Designing a minibinder for holo-[acyl-carrier-protein] synthase

The target was a bacterial holo-[acyl-carrier-protein] synthase.

Target sequence: MEGHRAALGGMMVGVDLIEVKRIKEAVVRFGERFLGRVFTPEERAYCLKKPDPYPSLAARWAAKEAFMKAVGTRWGKGIQWTDIEVTLKDGKPHLVLRGRALEVSRRRQAEVSLSHTRSYAVAVVLVTF

Starting binder: MSNEDYTDDDYMEFMRDLSNPDILDRLPIKMKPPSNSPESKRRFVQNVPDQVQRGLRDKGIIK

Co-folded model of the target and the binder:
Amino acid sequence: MEGHRAALGGMMVGVDLIEVKRIKEAVVRFGERFLGRVFTPEERAYCLKKPDPYPSLAARWAAKEAFMKAVGTRWGKGIQWTDIEVTLKDGKPHLVLRGRALEVSRRRQAEVSLSHTRSYAVAVVLVTF
Amino acid sequence: MSNEDYTDDDYMEFMRDLSNPDILDRLPIKMKPPSNSPESKRRFVQNVPDQVQRGLRDKGIIK
Repeated sequence: MEGHRAALGGMMVGVDLIEVKRIKEAVVRFGERFLGRVFTPEERAYCLKKPDPYPSLAARWAAKEAFMKAVGTRWGKGIQWTDIEVTLKDGKPHLVLRGRALEVSRRRQAEVSLSHTRSYAVAVVLVTF
Repeated sequence: MSNEDYTDDDYMEFMRDLSNPDILDRLPIKMKPPSNSPESKRRFVQNVPDQVQRGLRDKGIIK
């Protein structure tokens, strides 16, 4: 795979990996500024209830990065971090897209998978065109 | 922690570094496209994180 993005027969894939400790460092150093910029209120409520919230926060960060890679754009072009929300339905992650993120996806299906350990989080986003 | 512990430039630099560089670029991960069925797409999406973790372990990047 050439990097972290691929076009697969009319499908776009984004993959991102992040160290959990880097997300923890961001929260420790920048607090609400970081949390409020990146995570929706519902994402924060879900993750911060956990005894160790950082792997779950890291996984959601990775999901948003993976989405951006899948659609082929970068931050600072109108998409806000909170336009991309990871929710759970029946224990399974789903992406809820709003604003510019919804427009860039062209309202196509976006599927997500998350995985994490104590040290790393990875996310995969598949957008079908 | 006080507001005097960092500047706006420190925050913006941290955010940029957190998004880059991408460690995945160092992994030789092969991905086969799924079929167009919803089940095949779900299996593909669910399997790639495991492939990434195995690749990281094989390269000695994680334990």

Every structure and binding outcome here came from prediction, not measurement.

When the binder was edited by Tyr11Phe, it was predicted to bind about as strongly as before. Either ring, on the binder's first helix, lay against the target's Phe30, Arg33, Phe34 and Arg37, so the hydroxyl appeared dispensable. The starting design remained the running best.

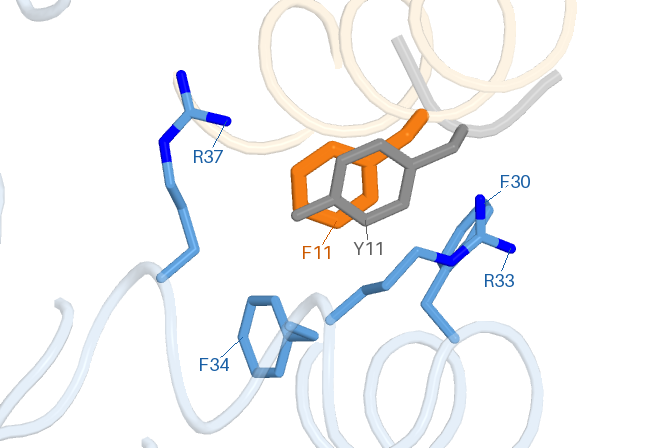
Tyr11Phe beside target Phe30, Arg33, Phe34 and Arg37, with the old side chain gray, the new one orange and target residues blue. Each close-up shows one of several predicted models, with close polar atoms joined by dashes; the text goes by what most predictions agree on, which may be fewer bonds.

Against the running best, the Tyr6Met/Tyr11Trp/Asp22Arg variant roughly tied on predicted affinity and was not kept. The binder's Trp11 retained tyrosine's partners, suggesting room for a larger ring. Met6, in a loop, gave up the contact with target Phe30, and binder position 22 had no steady partner with either charge.

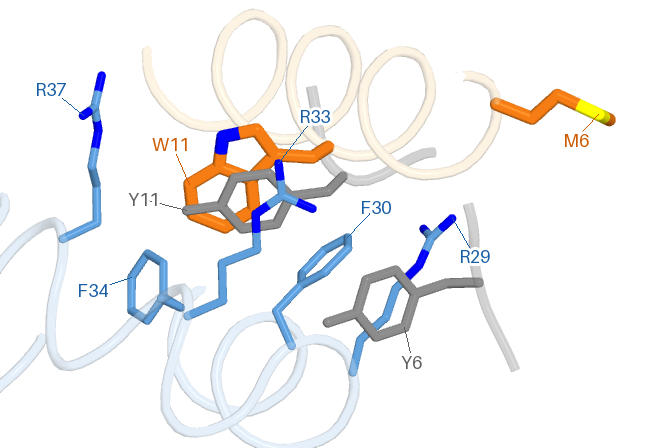
Tyr11Trp and Tyr6Met near target Arg29, Phe30, Arg33, Phe34 and Arg37.

On a quick pass, Ile29Leu seemed binding-neutral in the prediction. Unlike isoleucine, leucine in this binder loop rested against target His4, which also gained a backbone hydrogen bond with binder Leu24. The added contacts brought no clear benefit, and Ile29 stayed.

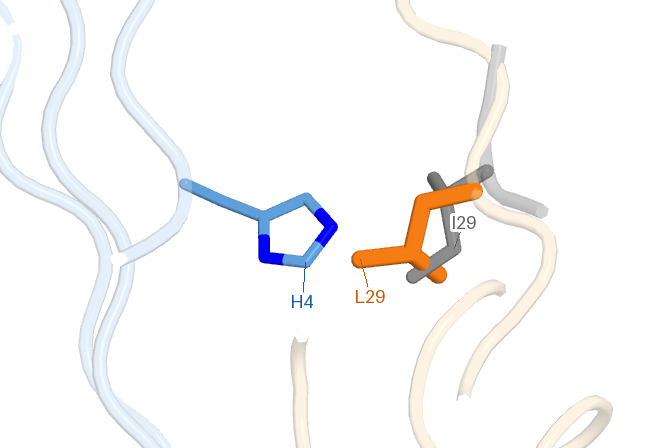
Ile29Leu beside target His4.

Introducing Met1Tyr/Tyr6Leu/Val48Met gave a decline in predicted binding. The variant could not be placed reliably and was dropped. The binder's Met1 had only grazed the target, Tyr6 had touched target Phe30, and Val48, on the third helix, had sat against target strand residues Val15 and Val124. A longer methionine may have crowded that spot, but no swap was tested alone.

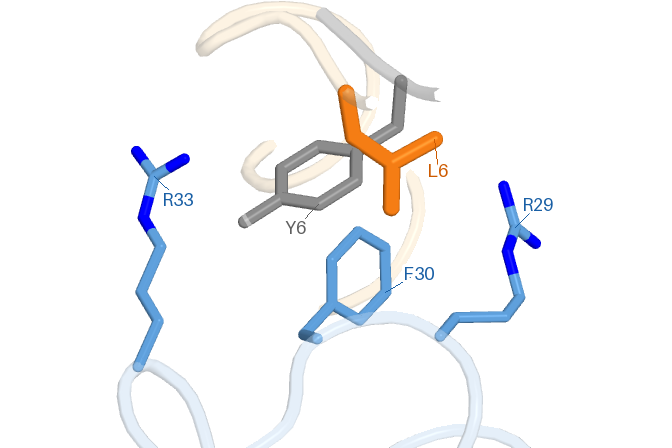
Tyr6Leu near target Arg29, Phe30 and Arg33.

With Asp25Asn in place, the target was expected to be held about equally tightly. The swap removed a charge from the binder's second helix, along with a hydrogen bond to target His4. That bond apparently mattered little, and the running best was unchanged.

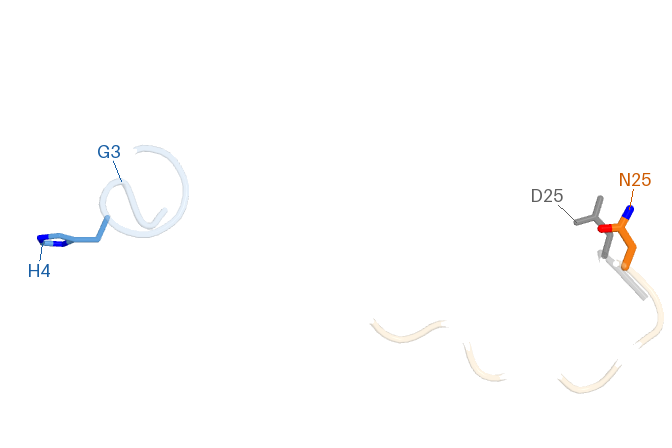
Asp25Asn near target Gly3 and His4.

Due to Met15Thr/Ser19Ile/Ile61Asn, the modelled interaction was undermined. No dependable pose emerged, and the set was discarded. The binder's Met15 had reached target Phe34, Arg37 and Trp61, Ser19 had hydrogen-bonded to target Glu65, and Ile61 had merely brushed target Tyr120. Threonine has less reach than methionine, and isoleucine lacks a hydroxyl, so either loss could have contributed.

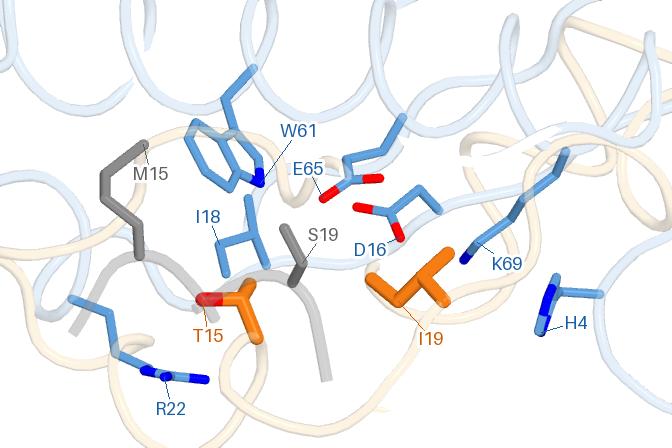
Ser19Ile and Met15Thr laid onto the earlier pose, near target residues including Ile18, Trp61 and Glu65.

Edited by Leu18Asp/Asp22Tyr/Pro49Tyr, the binder was predicted to bind less strongly. Its placement became uncertain, and the swaps were dropped. The binder's Leu18 had nestled among target Ile18, Arg22, Ile23, Phe34 and Trp61, Asp22 had lacked a steady partner, and Pro49 had faced target Ser115, Val122 and Val124. Charge at 18 or a bulky ring at 49 might have been responsible, but this step could not separate them.

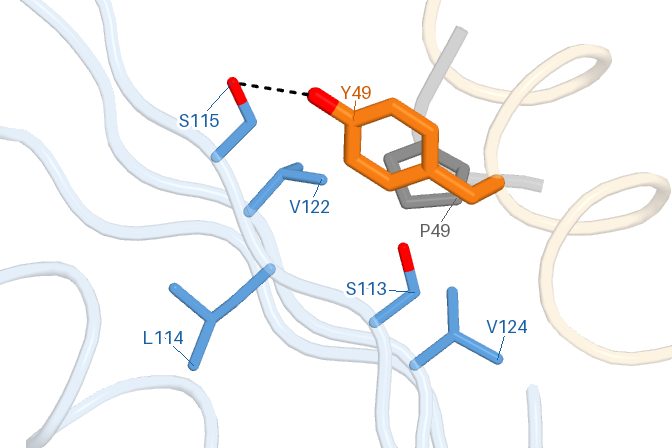
Pro49Tyr beside target Ser113, Leu114, Ser115, Val122 and Val124.

The Met12Ile/Phe14Met/Ser19Asn variant about tied with the running best on predicted affinity and was set aside. On the binder's first helix, Met14 kept phenylalanine's contacts with target Ala26 and Phe30 and traded Glu25 for Phe34, suggesting that a flexible nonpolar chain could serve. Binder Asn19 only skimmed target Glu65, losing serine's hydrogen bond, and Ile12 lost a faint contact with target Arg37.

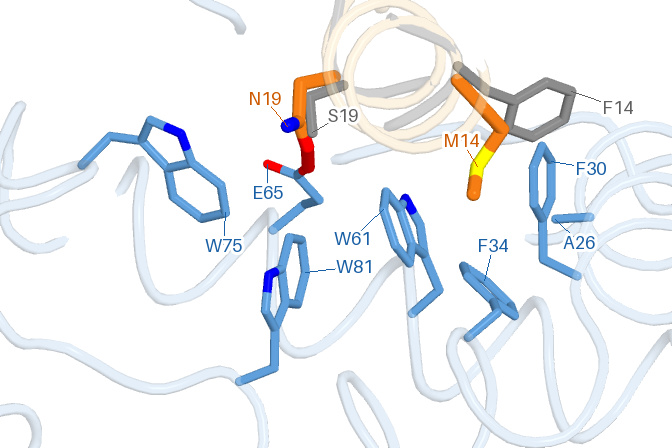
Phe14Met and Ser19Asn among target residues including Ala26, Phe30, Phe34 and Glu65.

At a glance, Pro21Gln seemed to help predicted binding, and it became the running best. Proline, on the binder's second helix, had lacked a steady partner, whereas glutamine's amide hydrogen-bonded to target Lys69. Binder Asn20 also gained a backbone-to-backbone hydrogen bond with target Leu17, and binder Ser19 switched from target Glu65 to Asp16. Removing the rigid proline may have let this stretch settle against the target's strand.

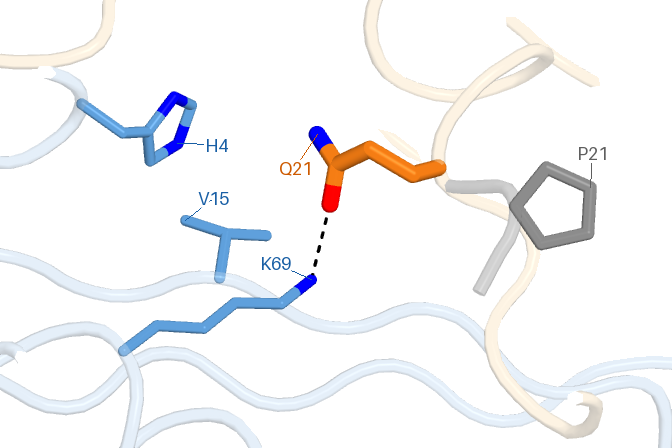
Pro21Gln near target His4, Val15 and Lys69, with the old binder laid onto the new pose.

Introducing Phe14Asp/Asn36Leu/Arg42Leu brought a steep decline in predicted binding, with no trustworthy pose, and the set was dropped. The binder's Asn36 and Arg42 had been marginal contacts, but Phe14 had covered target Glu25, Ala26 and Phe30. Putting a carboxylate on that largely nonpolar patch, beside a glutamate, was a plausible but unproven cause.

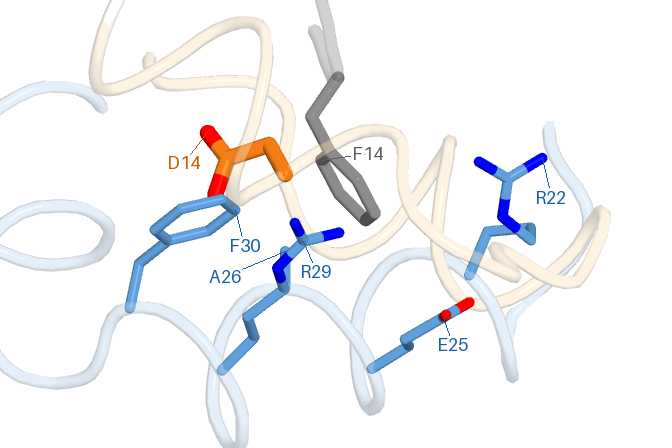
Phe14Asp laid onto the earlier pose, near target Glu25, Ala26 and Phe30.

With Ser19Phe, the target was predicted to be held more weakly. The binder's serine had hydrogen-bonded to target Asp16, which phenylalanine cannot do, and the variant found no convincing pose. Since asparagine had been tolerated here and isoleucine had appeared in a losing set, the site seemed to prefer small polar residues. Ser19 stayed.

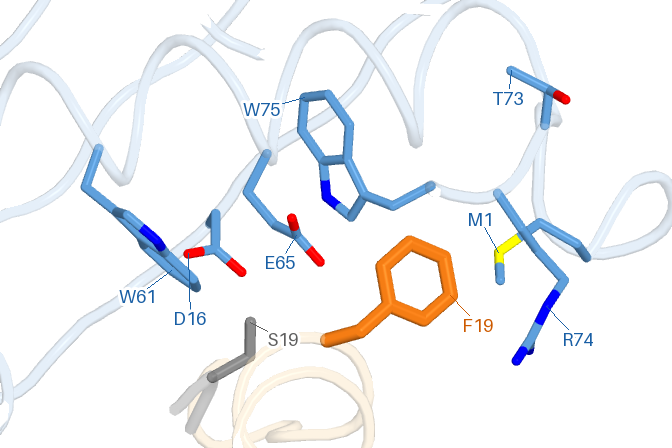
Ser19Phe laid onto the earlier pose, near target residues including Asp16, Trp61, Glu65 and Trp75.

Under Thr7Ser, the modelled interaction was essentially undisturbed. Threonine in this binder loop had no steady partner, and serine only grazed target Arg33, so the lost methyl group probably did little. The swap was not kept.

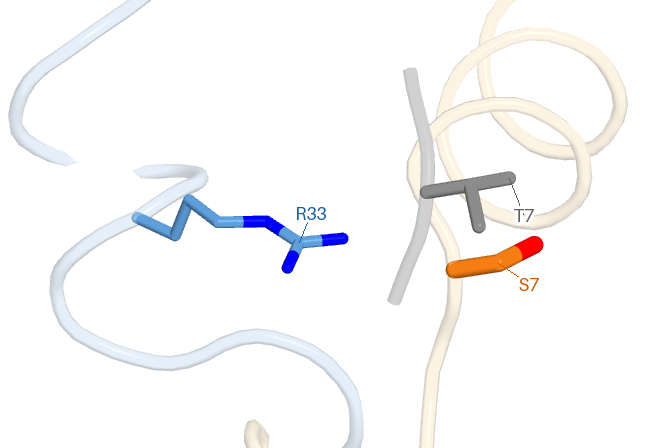
Thr7Ser near target Arg33.

When edited by Tyr6Phe/Phe14Leu/Leu24Gly, the binder was expected to bind far less strongly. It lost any reliable placement and was discarded. The binder's Tyr6 and Phe14 had both touched target Phe30, and their replacements were still hydrophobic. Glycine, however, removed the side chain that had lain across target Val15, Asp16 and Leu17, and it tends to loosen helices, making it the likeliest suspect.

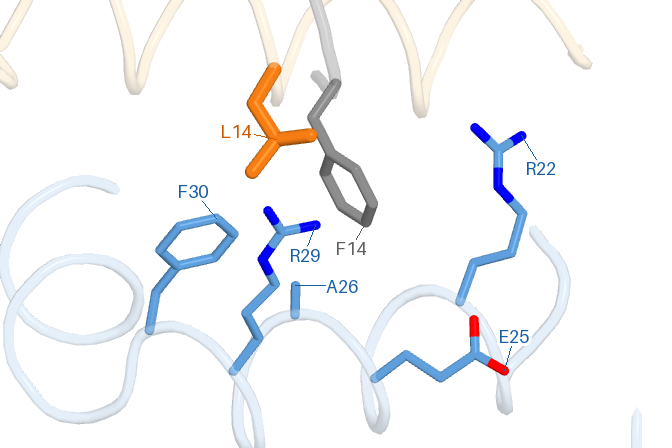
Phe14Leu near target Arg22, Glu25, Ala26, Arg29 and Phe30.

Against the running best, the Thr7Glu variant lost on predicted affinity and was dropped. Neither residue held the target steadily. Elsewhere, binder Tyr6 left target Phe30 and binder Ser19 returned from target Asp16 to Glu65, while other contacts came and went. These changes offered no clear explanation.

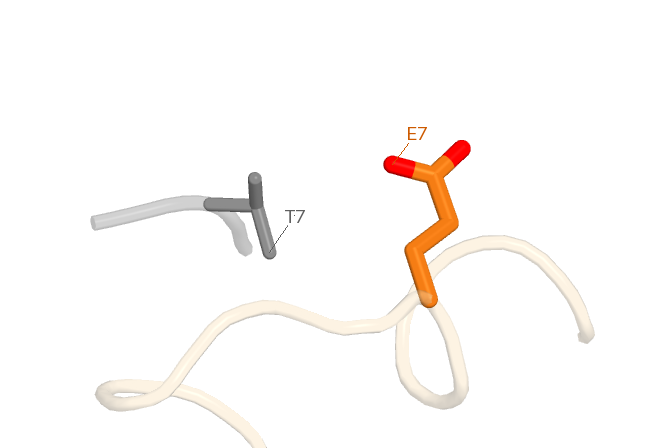
Thr7Glu, with the old binder laid onto the new pose and no target residue close enough to draw.

On a quick pass, Leu18Glu seemed to help binding in the prediction, and it joined Gln21 in the running best. The binder's leucine had touched target Ile18, Arg22 and Trp61, yet glutamate had no steady partner. The pose shifted: binder Met12 met target Trp81, and binder Phe14 gained contact with target Arg29 and a backbone hydrogen bond to Arg22. The benefit may have come from this reseating. It also cautioned against blaming charge at 18 for the earlier loss with Leu18Asp.

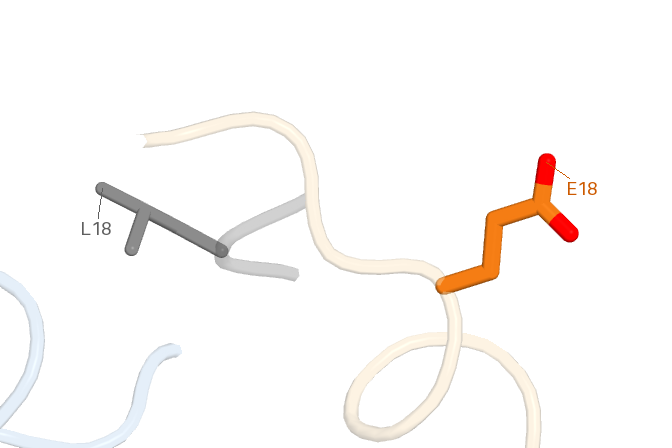
Leu18Glu, with the old binder laid onto the new pose and no target residue near enough to show.

Introducing Asp5Ser/Asp25Glu/Phe44Ile caused a large decline in predicted binding, leaving no credible pose, and the set was dropped. The binder's Asp5 had hardly touched the target, and Asp25's bond to target His4 had earlier seemed dispensable. Phe44, on the third helix, had spanned target Leu8, Val13 and Leu126. The smaller, branched isoleucine may have covered that greasy surface poorly, though it was not tested alone.

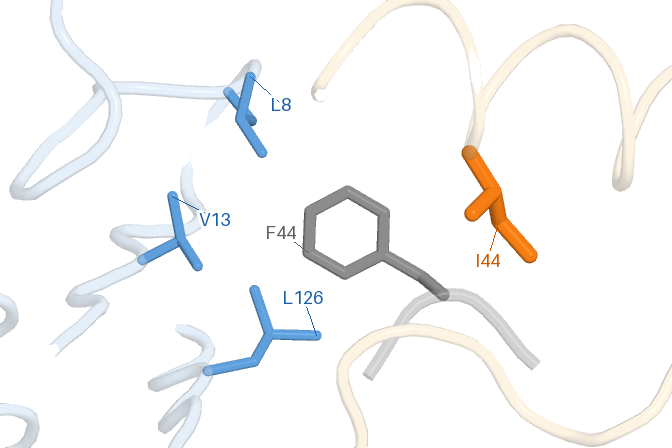
Phe44Ile laid onto the earlier pose, beside target Leu8, Val13 and Leu126.

With Asn3Glu/Asp17Asn/Pro49Leu, the target was predicted to be held far more tightly, and all three swaps were kept. The binder's Pro49 had by then touched target Ser113 and Val124, and leucine added Leu114, Ser115 and Val122. It plausibly fitted the sheet better than proline or the bulky tyrosine tried earlier, while steadying its own helix. Binder Asn17 exchanged aspartate's salt bridge with target Arg22 for a hydrogen bond to Glu19, and binder position 3 remained without a steady partner. The credit belonged to the set as a whole.

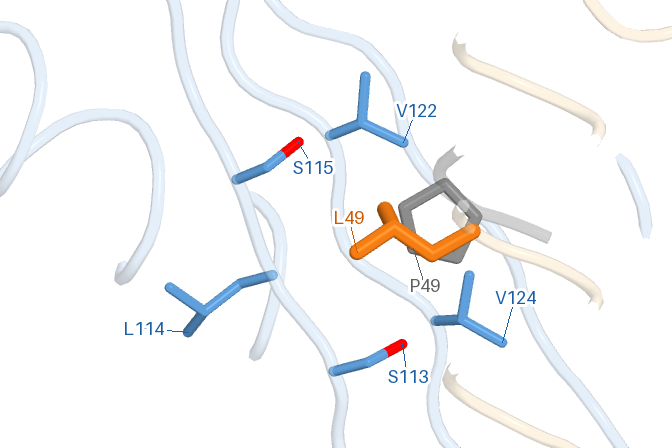
Pro49Leu beside target Ser113, Leu114, Ser115, Val122 and Val124.

The best design overall carried Asn3Glu/Asp17Asn/Leu18Glu/Pro21Gln/Pro49Leu and was predicted to bind far better than the start.

Final binder: MSEEDYTDDDYMEFMRNESNQDILDRLPIKMKPPSNSPESKRRFVQNVLDQVQRGLRDKGIIK

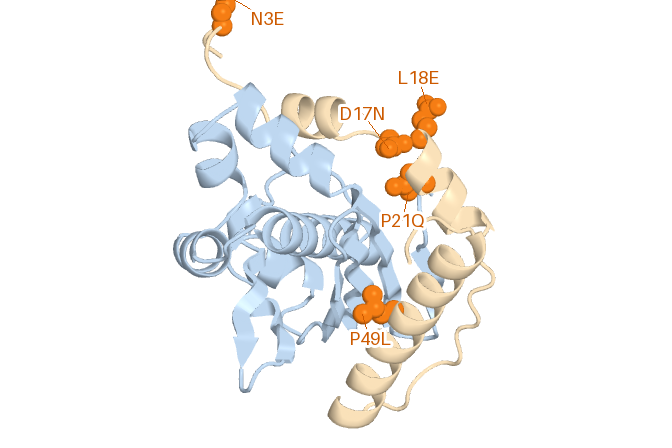
The whole final complex, with the target pale blue, the binder pale orange and the side chains that differ from the start as orange spheres.

The predictions favored nonpolar cover on two target surfaces. On the helices around target Phe30, Phe34 and Trp61, the binder used an aromatic ring at 11, phenylalanine or methionine at 14, and methionines at 12 and 15. Along the target's strands, it used Leu24, Phe44, Val45, Val48 and Leu49, with Val45 through Leu49 meeting target Val124. Between these regions, the predictions favored polar binder residues: glutamate at 18, a small polar side chain at 19, and glutamine at 21 reaching target Lys69.

On their own, phenylalanine at binder position 19 and glutamate at 7 weakened predicted binding. Aspartate at 14, threonine at 15, glycine at 24, isoleucine at 44, methionine at 48 and tyrosine at 49 also looked worth avoiding, though each was seen only alongside other swaps.